# Fitting a minibinder to a Helicobacter pylori repeat protein

A tyrosine near the end of the target chain sat at the center of this site, where two binder helices met its ring. The target was a tetratricopeptide repeat protein from Helicobacter pylori, possibly a single domain of it, and the binder was an 84-residue minibinder.

Target sequence: MFECVVFRGVNGKIDPGYAKALVNRGKESYDKQDFTQAKKYFKKACDLKEGMGCYNLGVLYQNGEGVEKNLKKAAQYYKKACV

Starting design: SPEEEERLEKLGRDILEVLEIILEIVDSAIASGSKAAASLAIGAAKGIYKNVAPVRKAPEPIRRLSEEADKLYDEIMKKARALQ

Modelled complex:
């Protein structure tokens, strides 16, 4: 059991708007070619079940941007984007 | 060389795996009426499909993987664009 001070009560849910904001920050980093930072934001969003975070993480692996190119990992993240 | 053929075979199989997953995304997009998901699938398929060229030039057992990729790519594009 954990407490989360991000919400006005104790619960384990993260605000969906926060996950979308992470995607937007990842896209901003990506546009500046800061792929290390883009990966960090997209990974956080994907872990919070934001499909666009998973999709964009897939794009990084597909292109080898900030990570070693890996089509199999790209496939895994694309699949997560639709769940 | 055997190493090159092994590399090309792995590349071809990885391309097919990704395209099959993208086709699942398209089928899901059609079922839900999601034009956004279809648009993402088109972009992903185009990106993956750029990797087909070396497989297409490989010797016959490996080259067949490019023909399977062509079929999957065409199906993805036809289905995704029809939803658009």
């Amino acid at each position: 059991m954990f407490e989360c001070v991000v919400f006005r009560g104790v619960n384990g849910k993260i605000d969906p708007g926060y996950a979308k904001a992470l995607v937007n920050r990842g896209k901003e980093s990506y546009d500046k070619q800061d792929f290390t930072q883009a990966k960090k934001y997209f990974k956080k969003a994907c872990d919070l079940k934001e499909g666009m975070g998973c999709y964009n993480l897939g794009v990084l692996y597909q292109n080898g941007e900030g990570v070693e190119k890996n089509l199999k990992k790209a496939a895994q993240y694309y699949k997560k984007a639709c769940v | 060389s055997p190493e090159e053929e092994e590399r090309l075979e792995k590349l071809g199989r990885d391309i097919l795996e990704v395209l099959e997953i993208i086709l699942e995304i398209v089928d899901s997009a059609i079922a839900s009426g999601s034009k956004a998901a279809a648009s993402l699938a088109i972009g992903a398929a185009k990106g993956i499909y750029k990797n087909v060229a070396p497989v297409r030039k490989a010797p016959e057992p490996i080259r067949r993987l490019s023909e399977e990729a062509d079929k999957l790519y065409d199906e993805i594009m036809k289905k995704a664009r029809a939803l658009q």

On binder helix 1, Val18, Ile21 and Ile25 formed a nonpolar stripe along the target's Leu71, Ala75, Tyr78, Lys79 and Cys82. Helix 2 also met that tyrosine, along with the target's Met52, Tyr55, Gln62 and Lys69.

All structures here were predicted, and each effect came from comparing those models, with nothing measured. Each variant was made from and judged against the best design so far, called the reference, which changed only when a variant outperformed it.

## The nonpolar stripe and the nearby lysines

The swap p.Ile25Lys was predicted to impair binding. Isoleucine had rested against the target's Tyr78 and Cys82. In a shifted pose, lysine lay along target Lys79 and hydrogen-bonded to the Ala81 backbone, probably a poor trade for nonpolar contact.

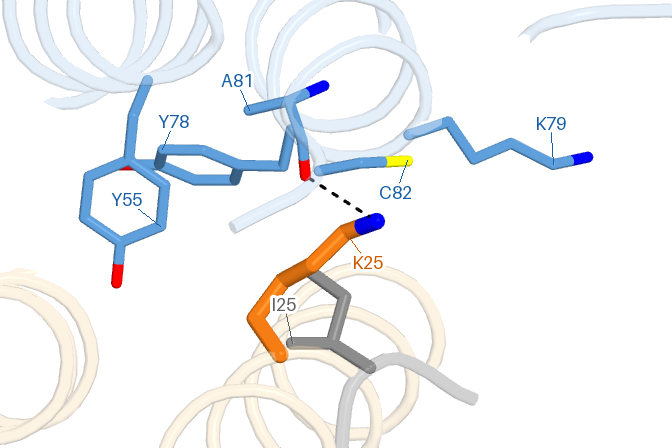
The swap p.Ile25Lys near Tyr78, Lys79, Ala81 and Cys82, with the old side chain gray, the new one orange and target residues blue. The close-ups each come from a single predicted structure, whose polar contacts are dashed; the discussion ignores those that don't recur across predictions.

On helix 2, p.Ile48Leu/p.Asn51Asp was computed to be favorable and became the reference. Leu48 kept the contact with target Gln62 and added Leu71, while Asp51 turned a hydrogen bond with target Lys69 into a salt bridge. Closer packing, charge pairing or both may have helped.

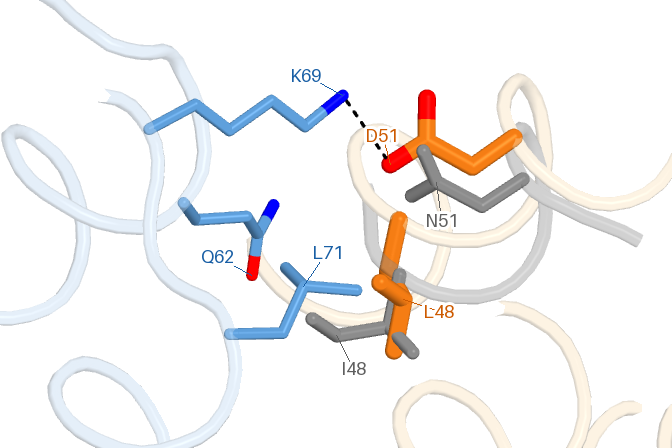
The swaps p.Ile48Leu/p.Asn51Asp with target Gln62, Lys69 and Leu71.

The variant p.Glu17Ala/p.Leu40Phe was predicted to impair binding. On helix 1, alanine gave up glutamate's salt bridge to target Lys72 and its contact with Ala75. On helix 2, Phe40 retained leucine's partners and added target Phe7, so the lost charge pair seemed the likelier cost.

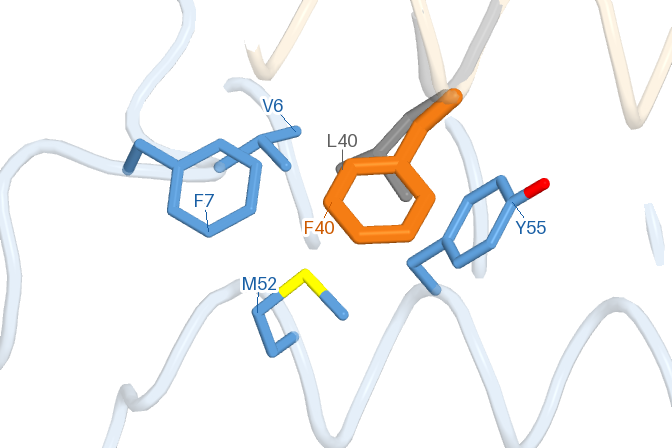
The swap p.Leu40Phe among target Phe7, Met52 and Tyr55.

For p.Glu17Thr/p.Ile25Val, the computed effect was strongly unfavorable. Threonine likewise lost the bridge to target Lys72, while the shorter valine still reached target Cys82, as isoleucine had. The contacts did not explain the size of the drop.

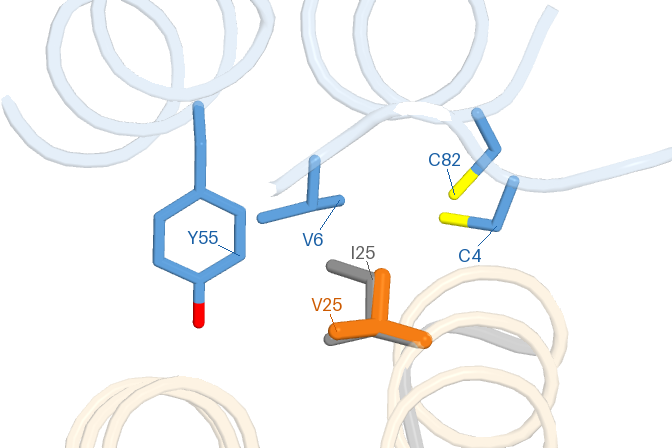
The swap p.Ile25Val near target Tyr55 and Cys82.

The pair p.Glu17Gln/p.Ser28Val was computed to be unfavorable. Glutamine, similar in shape to glutamate but neutral, kept target Ala75 and lost Lys72. Val28 only grazed target Cys82, again suggesting that the charge at binder position 17 mattered in this pose.

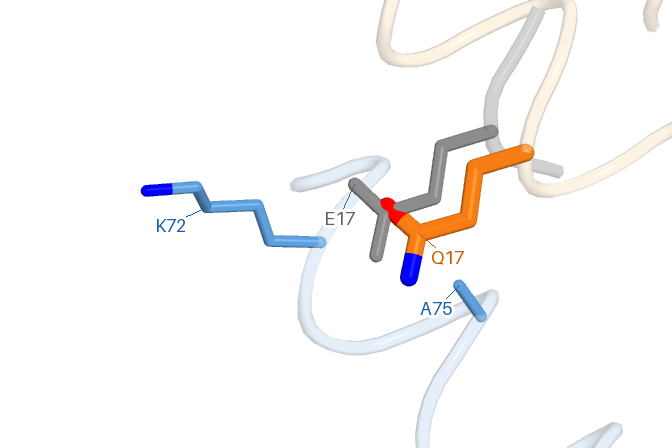
The swap p.Glu17Gln beside target Lys72 and Ala75.

Alone, p.Ser28Gly was predicted to improve binding and was carried forward. Serine had no stable partner, whereas glycine brushed the target's Cys4 and Val6. Removing the side chain may have let helix 1 approach that loop, though such faint contacts were thin evidence.

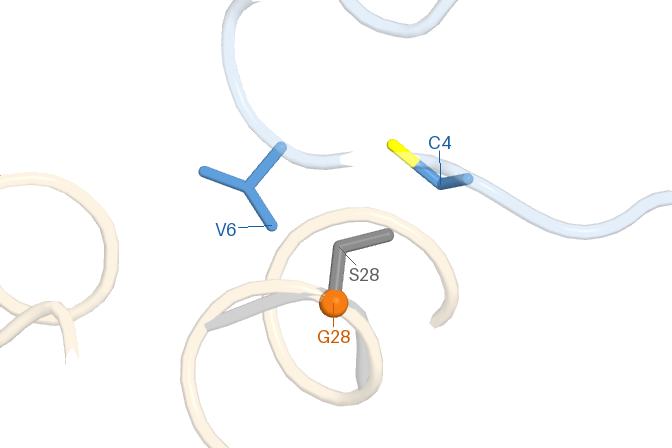
The swap p.Ser28Gly near target Cys4 and Val6.

## Where both helices face the tyrosines

The variant p.Val18Ala/p.Ala44Val was computed to be favorable and became the reference. Binder position 18 withdrew from target Ala75 and Tyr78 but kept Leu71. On helix 2, position 44 lost a backbone hydrogen bond to target Gln62 but now touched Tyr78 as well as Tyr55.

The pose shifted, bringing binder Ile22 against target Ala75 and Tyr78, and binder Glu24 into a salt bridge with target Lys79. Moving bulk from one helix to the other plausibly allowed a better seating.

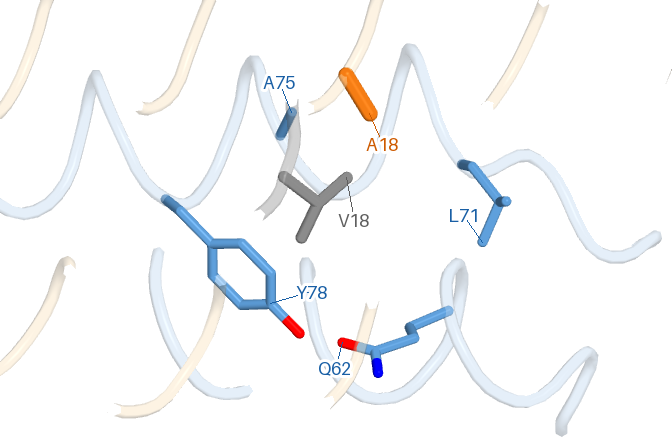
The swap p.Val18Ala with target Leu71, Ala75 and Tyr78.

Together, p.Leu40Pro/p.Gly47Tyr were predicted to impair binding severely. Leu40 had lain against target Tyr55 and Cys82, but proline only skimmed the cysteine. Tyr47 engaged target Gln62 more fully than glycine had. Proline lacks a backbone amide hydrogen and may also have strained helix 2.

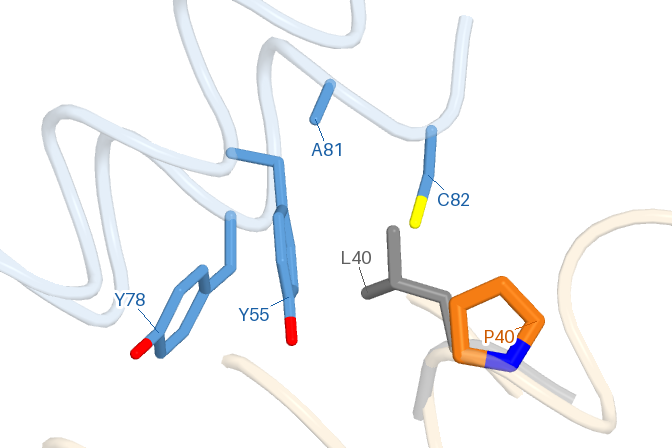
The swap p.Leu40Pro near target Tyr55 and Cys82.

The combination p.Ile21Glu/p.Leu40Ile was computed to be highly unfavorable. Glu21 formed a salt bridge with target Lys79 but lost Gln76, while Ile40 exchanged target Cys82 for Cys4 and Val5. Partly burying a charge in the nonpolar stripe may have cost more than the bridge returned.

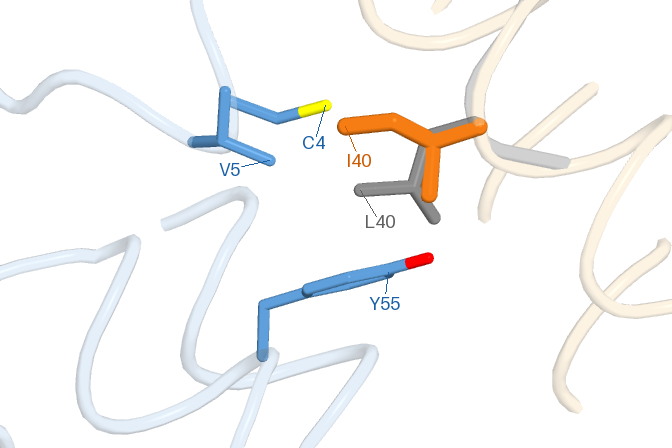
The swap p.Leu40Ile with target Cys4, Val5 and Tyr55.

With p.Ile25Met/p.Leu48Arg, binding was predicted to be greatly impaired. Ile25 had covered target Tyr78 and Lys79, and Leu48 had met target Gln62 and Leu71. The variant could not be placed reliably, leaving no new contacts to explain the result.

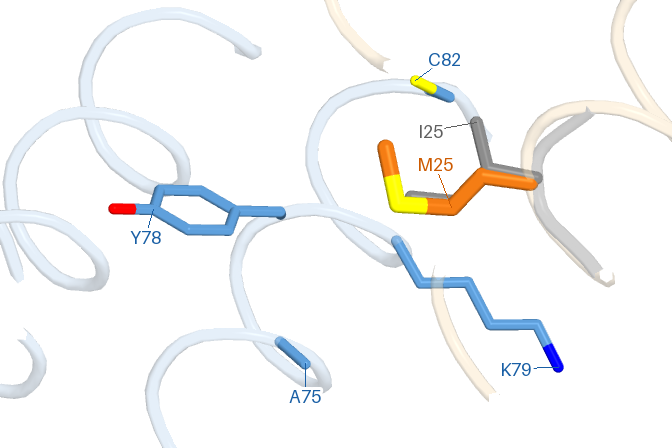
The swap p.Ile25Met, overlaid on the reference pose near target Tyr78 and Lys79.

The variant p.Leu11Tyr/p.Leu40Val was computed to be markedly unfavorable. Early in helix 1, tyrosine firmed up a faint contact with target Leu71 and hydrogen-bonded to Lys69. However, binder positions 40 and 44 both lost target Tyr55, so gains at the edge apparently could not offset a looser center.

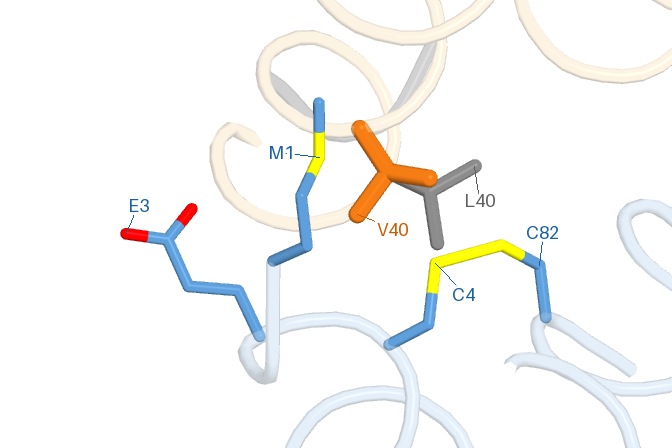
The swap p.Leu40Val near target Cys4 and Cys82.

The pair p.Ile25Tyr/p.Val44Met was predicted to impair binding sharply. Met44 still met target Tyr55 and Tyr78, but position 25 left target Tyr78 and Lys79 for Cys82. The pose moved and binder Ala18 lost target Leu71, perhaps because the added bulk did not fit.

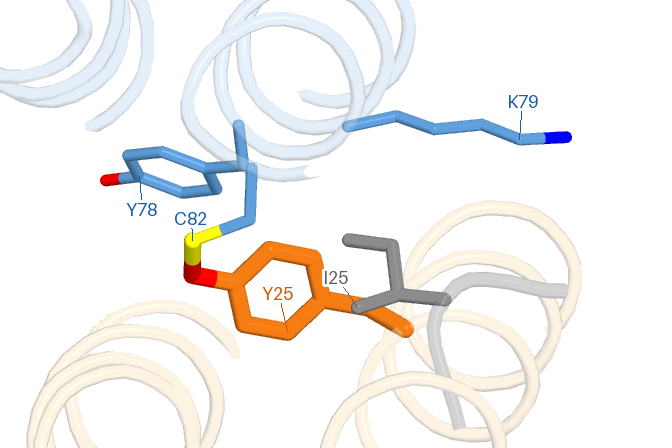
The swap p.Ile25Tyr with target Tyr78, Lys79 and Cys82.

## The flanks at target Gln62 and Lys79

On helix 2, p.Gly47Ser/p.Leu48Thr was computed to be roughly neutral, and the reference stayed. Serine, like glycine, hardly reached target Gln62. Threonine replaced leucine's packing against target Gln62 and Leu71 with a hydrogen bond to that glutamine, which may have balanced the packing lost here and elsewhere.

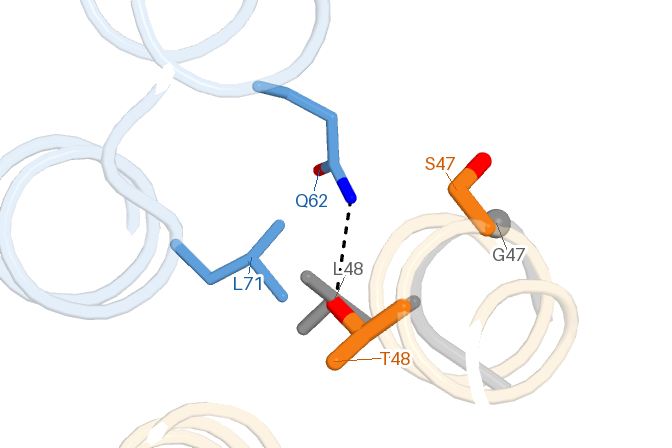
The swaps p.Gly47Ser/p.Leu48Thr beside target Gln62 and Leu71.

The variant p.Ile22Val/p.Val44Leu was predicted to impair binding substantially. The shorter Val22 fell away from target Ala75 and Tyr78, while Leu44 kept target Tyr78 but lost Tyr55. Both swaps preserved nonpolar character, which pointed to shape as the problem.

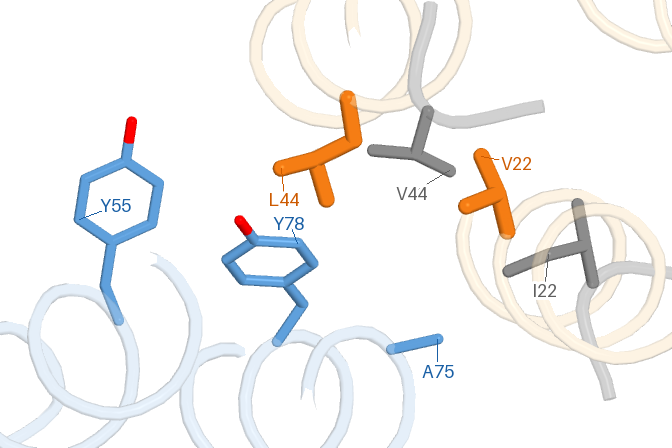
The swaps p.Ile22Val/p.Val44Leu with target Tyr55, Ala75 and Tyr78.

For p.Glu24Leu/p.Asp51Glu, the computed result was strongly unfavorable. Leu24 still touched target Lys79 but could not pair with its charge. Glu51 preserved the bridge to target Lys69 and added Leu71, although binder Leu48 lost target Gln62. The missing salt bridge was a plausible cause.

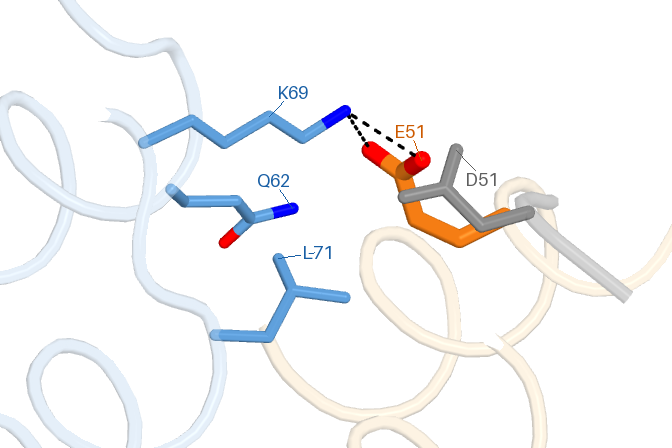
The swap p.Asp51Glu with target Gln62, Lys69 and Leu71.

The single swap p.Ile25Gln was predicted to impair binding greatly. Glutamine stayed beside target Lys79 and reached Cys82, but left Tyr78. A polar amide was probably a poor substitute for a branched hydrocarbon against that ring.

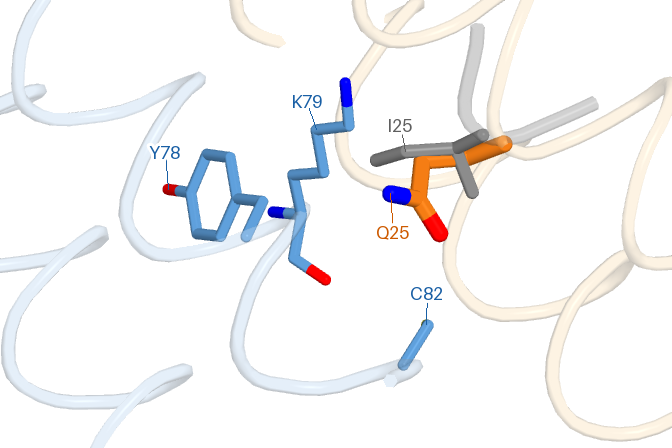
The swap p.Ile25Gln near target Tyr78, Lys79 and Cys82.

## Around target Leu71 and Tyr78

On helix 1, p.Ala18Met was computed to be highly unfavorable. Alanine had sat against target Leu71, and the variant yielded no trustworthy pose. Crowding by the longer side chain was one possibility, but there were no contacts to confirm it.

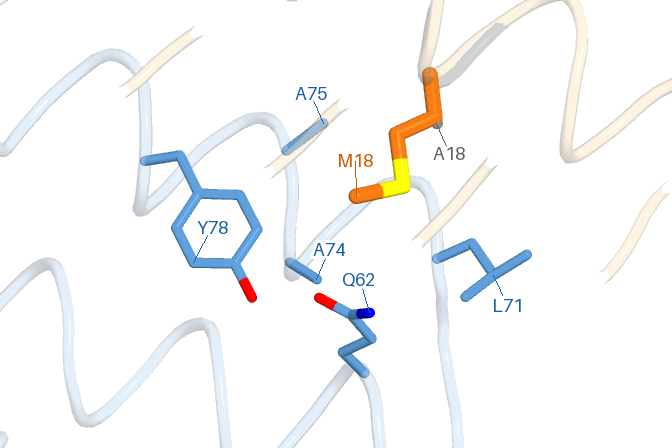
The swap p.Ala18Met, overlaid on the reference pose near target Leu71, Ala75 and Tyr78.

The variant p.Asp14Asn/p.Val44Trp was predicted to improve binding and became the reference. On helix 1, aspartate had only grazed target Leu71, whereas asparagine settled against it and hydrogen-bonded to its backbone and to target Asn70. Tryptophan's broad ring kept both target tyrosines and extended to Cys4, Val5 and Cys82.

Binder Ile25, Ser32 and Ala37 also gathered around target Phe2, although some contacts lapsed, including that of binder Leu40 with target Tyr55. Either the hydrogen bonds or the wider nonpolar surface could have driven the gain, since neither swap was tried alone.

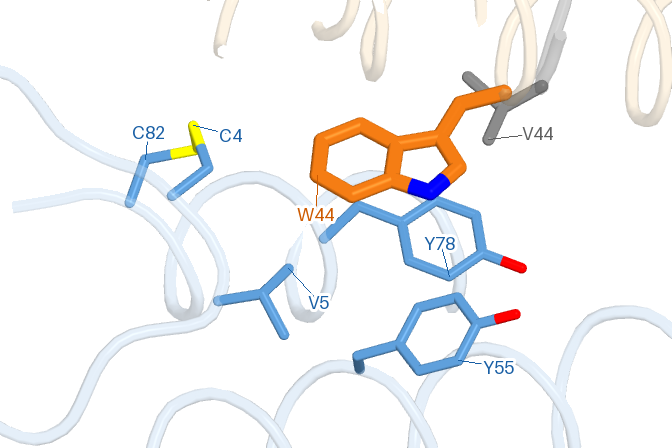
The swap p.Val44Trp among target Cys4, Val5, Tyr55, Tyr78 and Cys82.

## The whole interface

That variant was the best overall, carrying p.Asp14Asn/p.Val18Ala/p.Ser28Gly/p.Ala44Trp/p.Ile48Leu/p.Asn51Asp relative to the start. Together these swaps were predicted to improve binding greatly, with a confidently modelled interface.

Final design: SPEEEERLEKLGRNILEALEIILEIVDGAIASGSKAAASLAIGWAKGLYKDVAPVRKAPEPIRRLSEEADKLYDEIMKKARALQ

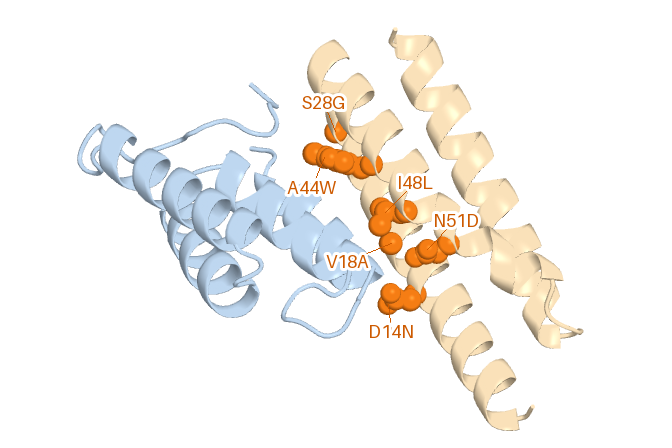
The final complex, with the target pale blue, the binder pale orange and side chains that differ from the start as orange spheres.

The predictions favored a closely fitted nonpolar center. Binder Trp44 spanned target Tyr55, Tyr78 and the nearby loop, supported by the binder's isoleucines at 21 and 25 and leucines at 40 and 48. Small residues suited binder positions 18 and 28.

Around that center, they favored acidic side chains facing lysines, with binder Glu24 opposite target Lys79 and binder Asp51 opposite target Lys69. Binder Glu17 remained against target Lys72, though without its earlier salt bridge, and binder Asn14 supplied hydrogen bonds at the edge.

The clearest things to avoid were lysine or glutamine at binder position 25 and methionine at 18, each tried alone. Paired swaps gave less direct evidence against removing the binder's acids at 17 and 24 or replacing its Leu40. Several variants added a polar contact and still fared worse, so the predictions favored preserving the central fit over gaining an isolated bond.